User: What is the target, and where does the binder sit on it?

Advisor: It is a DUF2577 domain-containing protein from Bacillales, possibly just one domain of it. The site is mostly strands and loops, with hydrophobic side chains lying among charged ones. Every structure here is computed, and each change in binding is a prediction rather than a measurement.

User: These are the starting sequences.

Target: MVEGSNVSKFVQLIRHIGYNDFDRFELATVLSPPPALRIRVDHMKIDLDAADVVVAEHLTEHGRSVRFQNDPISSASADEDSGTPSPLPSGDVLLTFKSPLQAGDRVIIASANAGQTYVILDKAVRYFGT

Binder, a 68-residue minibinder: SPLESEVDEETLESIRMLARLMVGKYKGESLKTLKQKAPKFFKERGIDSEKYRNVILQVVEREAKKAQ

Predicted structure:
């Protein structure tokens, strides 16, 4: 028992010295867009699906509430019953954004929590080469 | 590990990545449960879990213990 404890501590030290397990940034390719999201991480033989990743909101289908603040002149024009739509809404308006992810897109991903979580951060573009 | 030396680097790194993801997804589960779920989890993501079963189980155990 005591002798096994010393060997175990030595093995743990060797692992600590020679083992680096840092979170990092990687590139990936979108194989299938949301909602059936799949990506391939560069230099890996695996796919990650929608259940495996957290996606930055701007890359998802999402809504935002926007408030337009019209001055009195704009509101007066909107009150005319001429069949012409109001040029500007007043108050809160819901904007719906579609996901910009398409098959073939390149994305930046980052691992977190010692590789237990992967986050898709944004799309990436390479201007030169493939 | 002798098992890991028989696996090409890209496949081994892929197995390590999936093991870490699995530990995160099944946080709080027993090692027995992780080992039971591992073959399907890896197969669904493109790893031949029958061919690499022993390596997968070894790596999953190692990553689960590191997360404790």
């Amino acid at each position: 028992m005591v002798e096994g404890s010393n060997v175990s501590k030595f093995v743990q030290l060797i692992r600590h010295i020679g083992y680096n397990d840092f979170d990092r940034f990687e590139l990936a390719t979108v194989l299938s867009p949301p909602p059936a999201l799949r990506i391939r991480v560069d230099h890996m033989k695996i796919d990650l699906d929608a259940a495996d990743v957290v996606v930055a909101e701007h890359l998802t289908e999402h809504g935002r509430s926007v408030r337009f603040q019209n001055d009195p002149i704009s509101s007066a024009s909107a009150d005319e019953d001429s069949g012409t739509p109001s040029p500007l809404p007043s108050g809160d308006v819901l904007l719906t954004f579609k996901s910009p992810l398409q098959a073939g897109d390149r994305v930046i991903i980052a691992s977190a929590n010692a590789g237990q979580t992967y986050v898709i951060l944004d799309k990436a573009v390479r201007y030169f080469g493939t | 590990s002798p098992l890991e030396s028989e696996v090409d680097e890209e496949t081994l790194e892929s197995i390590r990545m999936l093991a870490r993801l699995m530990v995160g997804k099944y946080k709080g589960e027993s090692l027995k449960t992780l080992k039971q779920k591992a073959p399907k989890f890896f197969k669904e993501r493109g790893i031949d879990s029958e061919k690499y079963r022993n390596v997968i189980l070894q790596v999953v155990e190692r990553e689960a213990k590191k997360a404790q």

How do they meet?

Advisor: The binder's second helix lies along the target's Met44, Lys45 and Ile46 and reaches its Leu48 and Tyr118. From the third helix, binder Arg45 pairs with the target's Asp49 and Asp52. Each design swaps residues in the binder and is compared with the parent, the best design so far.

User: What happens with Arg20 to Tyr and Leu21 to Thr?

Advisor: Predicted binding is far weaker. In the parent, these second-helix residues rest on the target, Arg20 against Gly115 and Leu21 against Leu48 and Tyr118. The new design has no reliable placement. Shorter, polar threonine may cover that hydrophobic patch poorly, but either swap could be responsible.

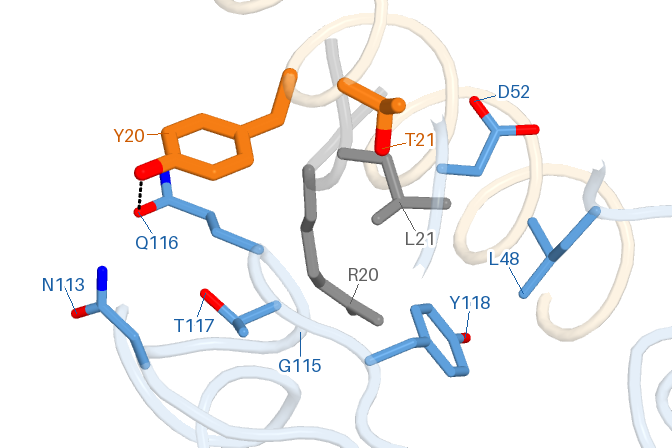
Arg20 to Tyr and Leu21 to Thr near target Leu48, Gly115 and Tyr118, with old side chains gray, new ones orange and target residues blue. The close-ups each come from a single predicted structure, whose polar contacts are dashed; the discussion ignores those that don't recur across predictions.

User: And Glu10 to Ile with Glu44 to Asp?

Advisor: This design is a better predicted binder and becomes the parent. Glu10, early in the second helix, lay against the target's His43, Met44 and Lys45. Ile10 keeps the latter two, and plausibly suits the methionine and the lysine's hydrocarbon stem. In the third helix, Glu44 only grazed target Arg38, whereas Asp44 makes a backbone hydrogen bond with it. Either swap may supply the gain.

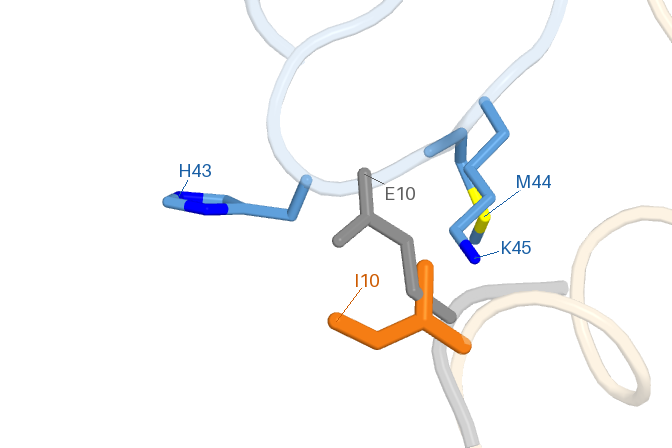
Glu10 to Ile beside target His43, Met44 and Lys45.

User: How about Ser14 to Asp and Arg16 to Ala?

Advisor: The pair is predicted to be strongly deleterious. In the parent's second helix, Ser14 hydrogen-bonds to the backbone of target Lys45, and Arg16 lies against target Tyr19 and hydrogen-bonds to it. No dependable complex emerges after the swaps. A charge so near the target's backbone could be costly, as could losing the arginine.

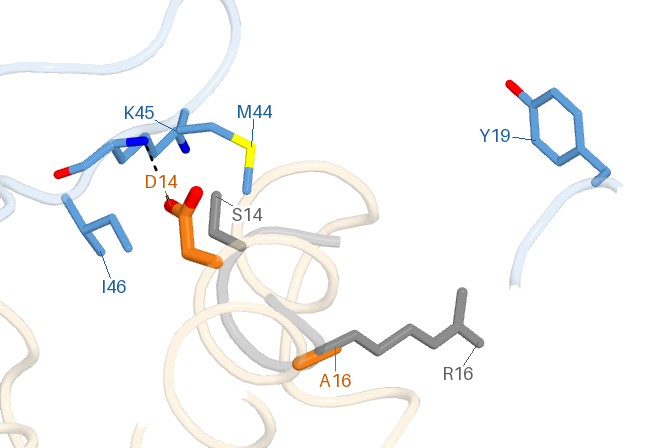
Ser14 to Asp and Arg16 to Ala, with target Tyr19, Lys45 and Ile46.

User: What about Ser14 to Phe with Lys25 to Arg?

Advisor: It is far inferior by the score, and its position on the target is uncertain. Lys25, late in the second helix, only brushed the target's Ala51 and Asp52, and arginine keeps its charge. Phenylalanine seems the likelier problem, since it is bulky and lacks the serine's hydroxyl.

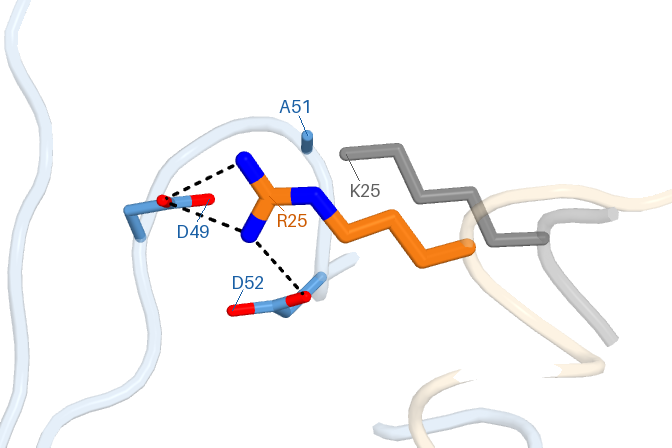
Lys25 to Arg near target Asp49, Ala51 and Asp52.

User: Asp8 to Asn and Leu18 to Val?

Advisor: The design is predicted to bind more weakly. Asp8, in the loop before the second helix, formed a salt bridge with target Lys45, while neutral Asn8 finds no lasting partner. Val18 still touches target Ile46, as Leu18 did, but is shorter and less suited to a helix. Both changes could contribute.

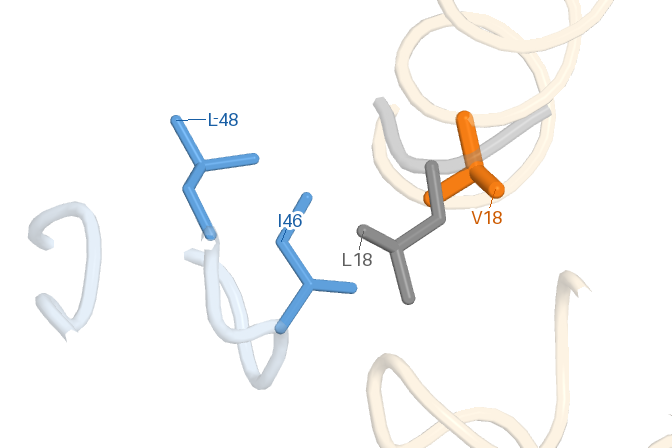
Leu18 to Val beside target Ile46 and Leu48.

User: What do Met17 to Arg and Phe41 to Met do?

Advisor: Predicted binding is stronger, and both swaps pass into the new parent. Met17, midway along the second helix, touched the target's Val41, Met44, Ile46 and Tyr118. Arg17 still lies on Met44 and Ile46 and adds a salt bridge to target Glu26, despite the like charge of target Arg24 nearby. A greasy stem with a charged tip seems to fit this mixed surface. Third-helix Phe41 scarcely reached target Asp52 and Met41 makes no consistent contact, so the arginine is the likelier contributor.

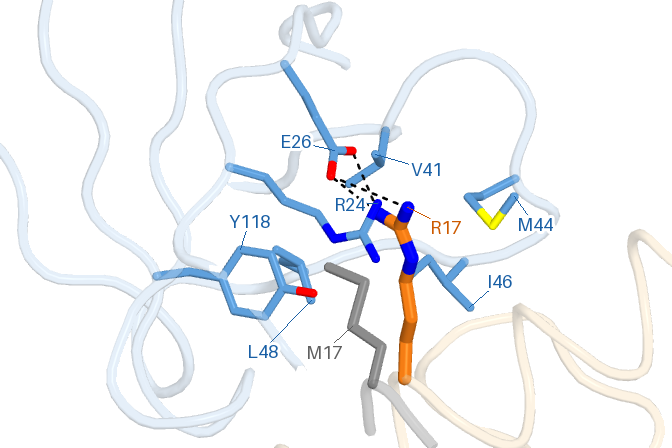
Met17 to Arg among target Arg24, Glu26, Met44 and Ile46.

User: And Ser14 to Glu with Arg20 to Lys?

Advisor: That makes a much poorer predicted binder. Lys20 keeps the arginine's salt bridge with target Asp21 but not its hydrogen bond to target Tyr19. Glu14 still bonds to the backbone of target Lys45, yet binder Ile10 and Thr11 lose their hold on that part of the target. The longer side chain may push this end of the helix away.

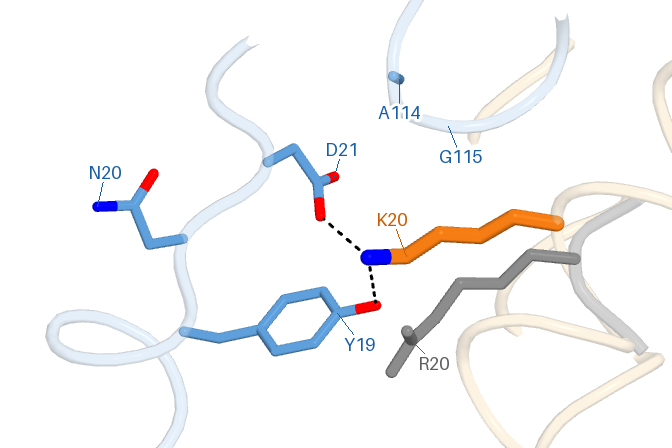
Arg20 to Lys near target Tyr19, Asp21 and Gly115.

User: How do Ile10 to Gln and Leu18 to Trp fare?

Advisor: They are predicted to bind far more weakly. Gln10 hydrogen-bonds to the backbone of target His43 but gives up the isoleucine's contact with target Met44. Trp18 keeps target Ile46 and reaches target Asp52, while binder Arg17 comes off Ile46 and binder Asp44 loses its bond to target Arg38. The large ring may disturb the surrounding fit.

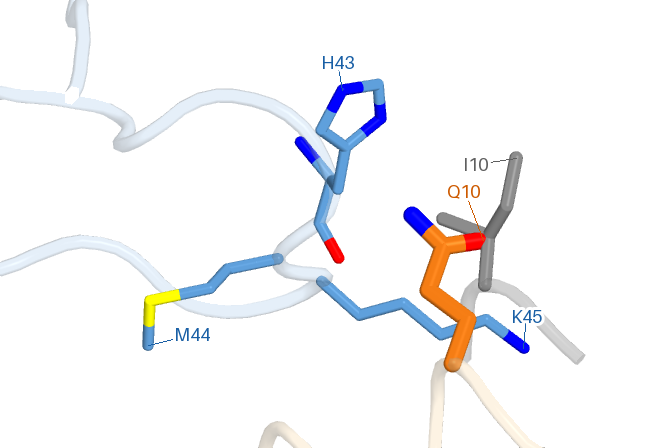
Ile10 to Gln beside target His43, Met44 and Lys45.

User: What of Ser14 to Pro and Gly24 to Pro?

Advisor: Predicted binding is much weaker. Pro14 touches the target's Met44 and Ile46 but loses the serine's hydrogen bond, and binder Ile10 and Thr11 again let go. Pro24 presses on target Gln116, which the glycine hardly reached. Both sit in the second helix, which proline probably distorts because it cannot donate a backbone hydrogen bond.

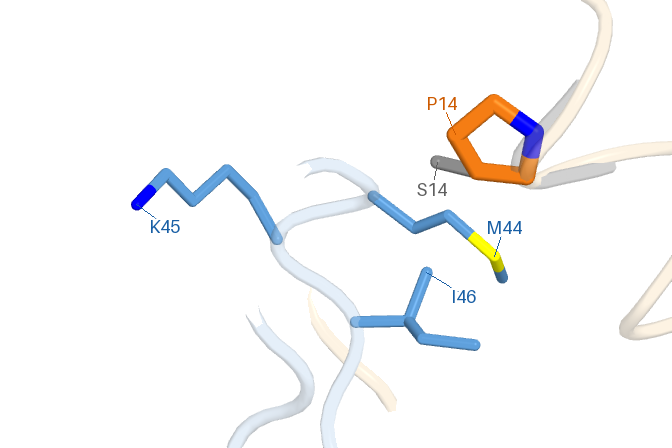
Ser14 to Pro near target Met44, Lys45 and Ile46.

User: Asp8 to Glu and Arg17 to Val?

Advisor: This design is inferior by the score, and by a wide margin. Glu8 keeps the charge but not the salt bridge to target Lys45. Val17 touches the target's Met44 and Tyr118, losing the arginine's contact with Ile46 and its bridge to Glu26. That fits a need for reach at position 17, although the swaps cannot be separated.

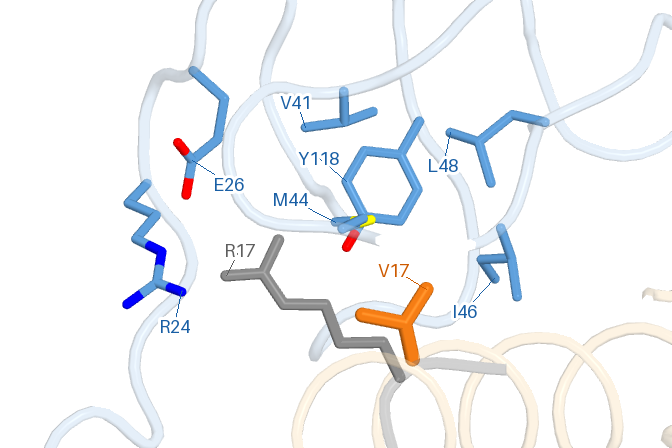
Arg17 to Val among target Glu26, Met44, Ile46 and Tyr118.

User: What about Lys25 to His with Met41 to Phe?

Advisor: The pair is predicted to be beneficial and becomes the parent, restoring the original Phe41. Lys25 had come to form a salt bridge with target Asp52. His25 hydrogen-bonds to that residue and also rests on target Ala51, so its compact ring may fit this spot better. Binder Ser14 regains contact with target Ile46. Neither residue at position 41 steadily touches the target, though an effect within the binder is possible.

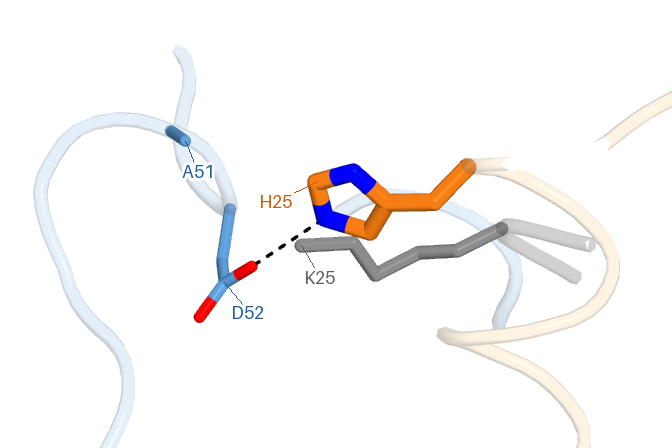
Lys25 to His beside target Ala51 and Asp52.

User: And Glu13 to Asp with Arg20 to Met?

Advisor: Binding is predicted to be weaker. In the second helix, Glu13 formed a salt bridge with target Arg24, and Arg20 with target Asp21. Asp13 still touches target Met44 and Met20 still touches target Gly115, but both bridges are gone. Aspartate is presumably too short, and methionine has no charge.

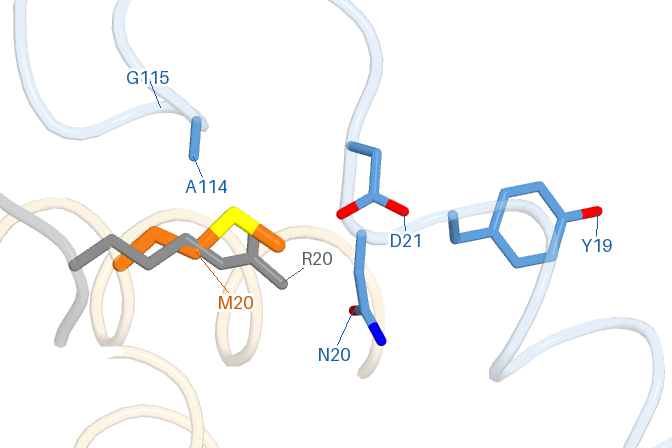
Arg20 to Met near target Asp21 and Gly115.

User: How does Arg16 to Tyr with Leu21 to Gln do?

Advisor: It is a far poorer predicted binder, with no trustworthy docked arrangement. Arg16 has no regular target contact in this parent, whereas Leu21 lies against the target's Asp52 and Tyr118. As with threonine earlier, putting a polar side chain against that aromatic ring is the more plausible cause.

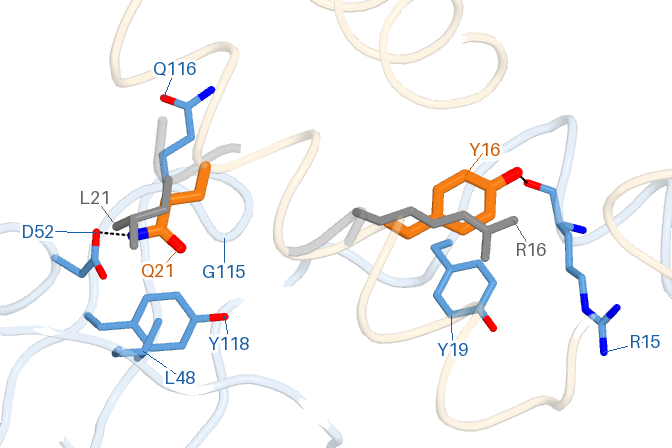
Leu21 to Gln and Arg16 to Tyr, with target Tyr19, Asp52 and Tyr118.

User: And Arg16 to Tyr with Gly24 to Ser?

Advisor: This one is predicted to bind more weakly. Tyr16, like the arginine, stays clear of the target. Ser24 sits closer against target Gln116 than glycine did, and binder Arg20 leaves target Gly115, which may reflect crowding. Since Tyr16 here still allows a defined complex, Gln21 looks more responsible for the previous design's larger drop.

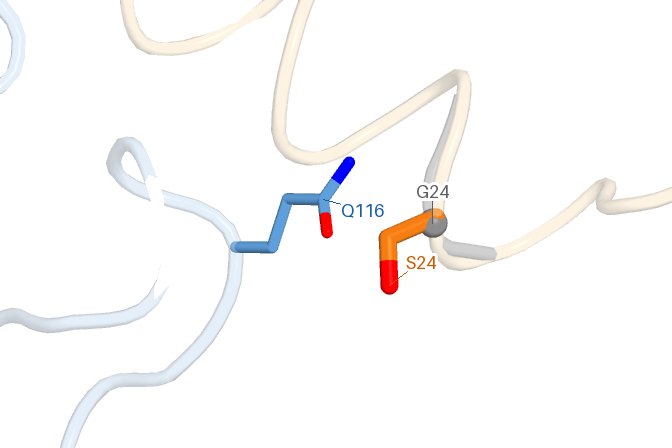
Gly24 to Ser beside target Gln116, with the old binder laid onto the new pose.

User: What follows from Glu13 to Tyr and Glu63 to Asn?

Advisor: The design is inferior by the score. Tyr13 stays on target Met44 but trades the salt bridge with target Arg24 for a hydrogen bond, and binder Ile10 and Ser14 lose some packing. In the fourth helix, Asn63 removes a negative charge near target Asp21 and gains no contact. Any relief seems outweighed by the losses around position 13.

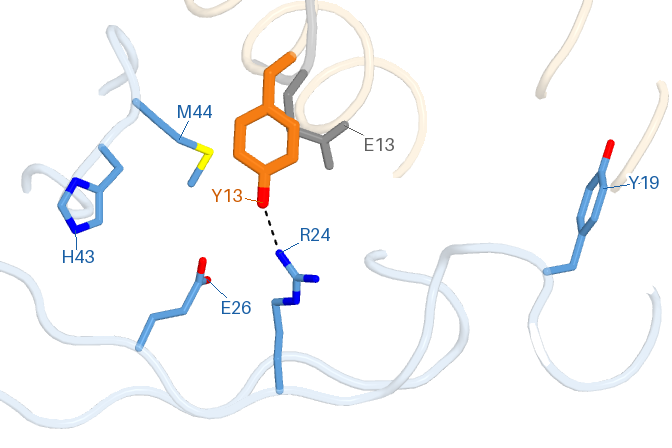
Glu13 to Tyr near target Arg24 and Met44.

User: His25 to Arg and Leu31 to Tyr?

Advisor: These are predicted to be neutral, so the parent stays. Arg25 rests on target Ala51 as histidine did, and meets target Asp52 through a salt bridge in place of a hydrogen bond. Position 31, in the third helix, has no settled target contact with either residue. This tolerance also points to Phe14 as the trouble when Arg25 appeared earlier.

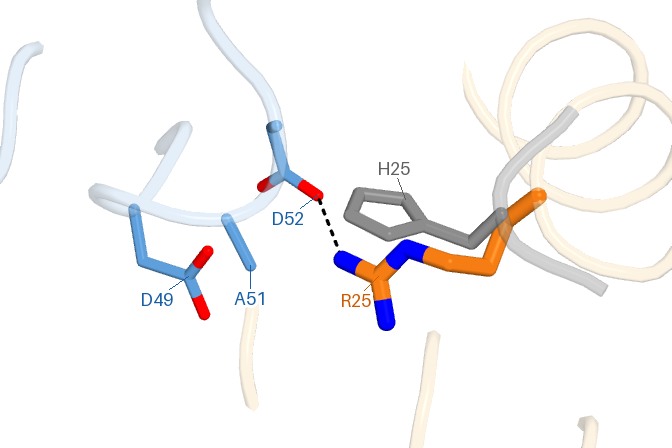
His25 to Arg beside target Ala51 and Asp52.

User: What about Arg20 to Lys with Ala67 to Tyr?

Advisor: Predicted binding is essentially unchanged, and the parent is kept. Lys20 preserves the salt bridge to target Asp21 and the contact with target Gly115. At the end of the fourth helix, Tyr67 hydrogen-bonds to target Gln116, which alanine merely skimmed, with no net gain. Lysine appears acceptable, suggesting that Glu14 drove the earlier loss.

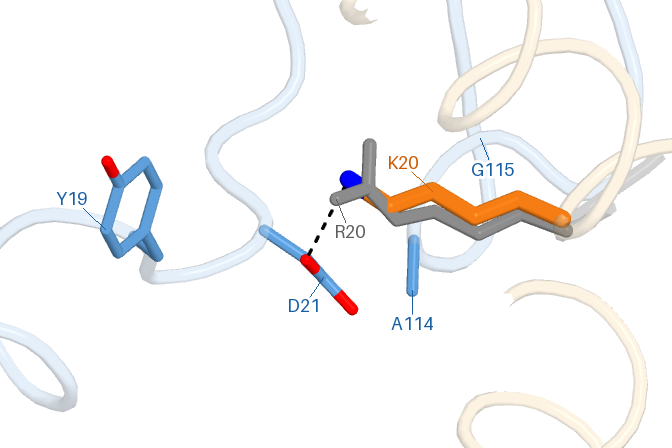
Arg20 to Lys beside target Asp21 and Gly115.

User: And Arg45 to Gln with Glu63 to Gln?

Advisor: They are predicted to be severely deleterious. Binder Arg45 made salt bridges with the target's Asp49 and Asp52, along with a backbone-to-backbone hydrogen bond to its Asp47. The new design cannot be placed with confidence. Neutral glutamine cannot replace those bridges, a likelier explanation than removing the charge of Glu63 near target Asp21.

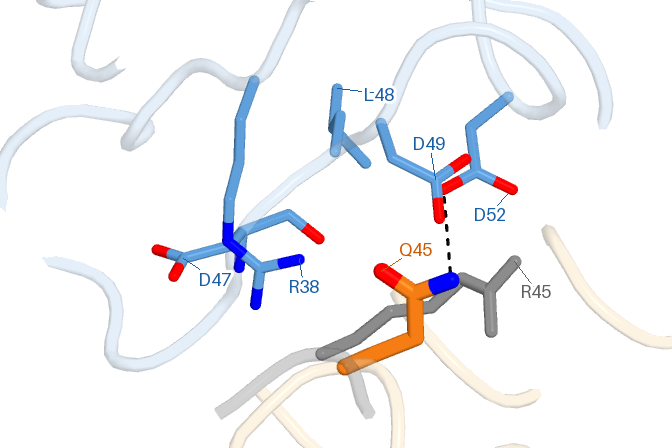
Arg45 to Gln near target Asp47, Asp49 and Asp52.

User: How about Arg16 to Val and Glu63 to Tyr?

Advisor: The design is predicted to bind more weakly. Val16 touches target Ile17, where the arginine had no steady partner, and Tyr63 grazes the target's Ile14 and Gly18 instead of sitting near Asp21. Binder Leu12 and Glu13 also meet this N-terminal stretch of the target. These added contacts do not explain the decline.

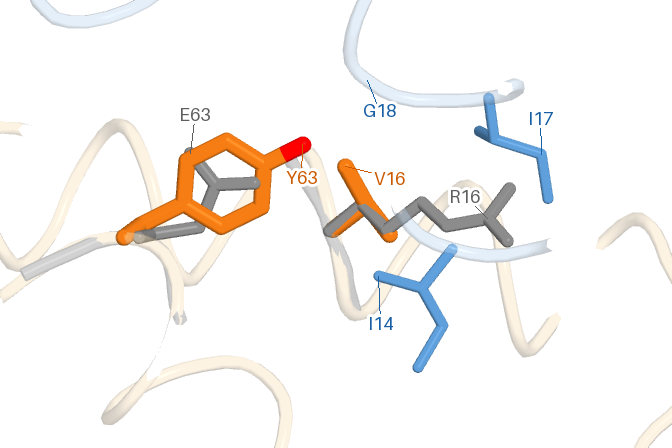
Arg16 to Val and Glu63 to Tyr near target Ile14, Ile17 and Gly18, with the old binder laid onto the new pose.

User: Which design is best overall, and what does this target want?

Advisor: The best carries Glu10 to Ile, Met17 to Arg, Lys25 to His and Glu44 to Asp. Its predicted binding is far stronger than the starting design's, and its interface is modelled with confidence.

Final binder: SPLESEVDEITLESIRRLARLMVGHYKGESLKTLKQKAPKFFKDRGIDSEKYRNVILQVVEREAKKAQ

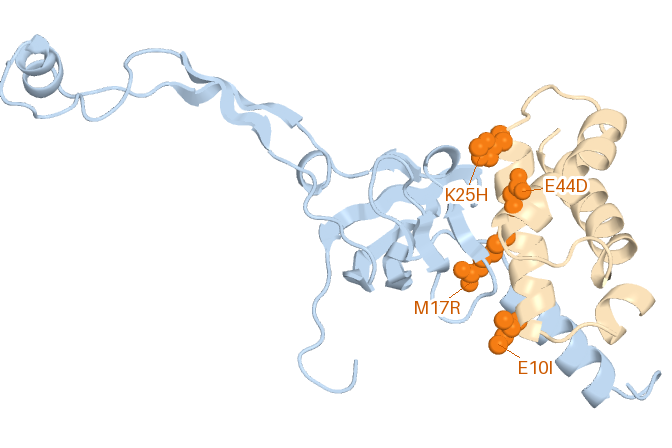
The final complex, with the target pale blue, the binder pale orange and side chains that differ from the start as orange spheres.

Because the swaps came in pairs, each position's role is an inference. The predictions favor a second helix with hydrophobic Ile10, Leu18 and Leu21 against the target's Met44, Ile46 and Tyr118 respectively, and small Ser14 bonding to the backbone of target Lys45.

Around that core they favor long, complementary charges: binder Glu13 for target Arg24, Arg17 for target Glu26, arginine or lysine at 20 for target Asp21, and Arg45 for target Asp49 and Asp52. Histidine or arginine at binder position 25 suits target Ala51 and Asp52, and binder Asp44 accompanies a bond to target Arg38.

They disfavor bulky or acidic residues at binder position 14, polar ones at 21, a ring as large as tryptophan at 18, proline within the second helix, and swaps that shorten or neutralize the salt-bridging side chains.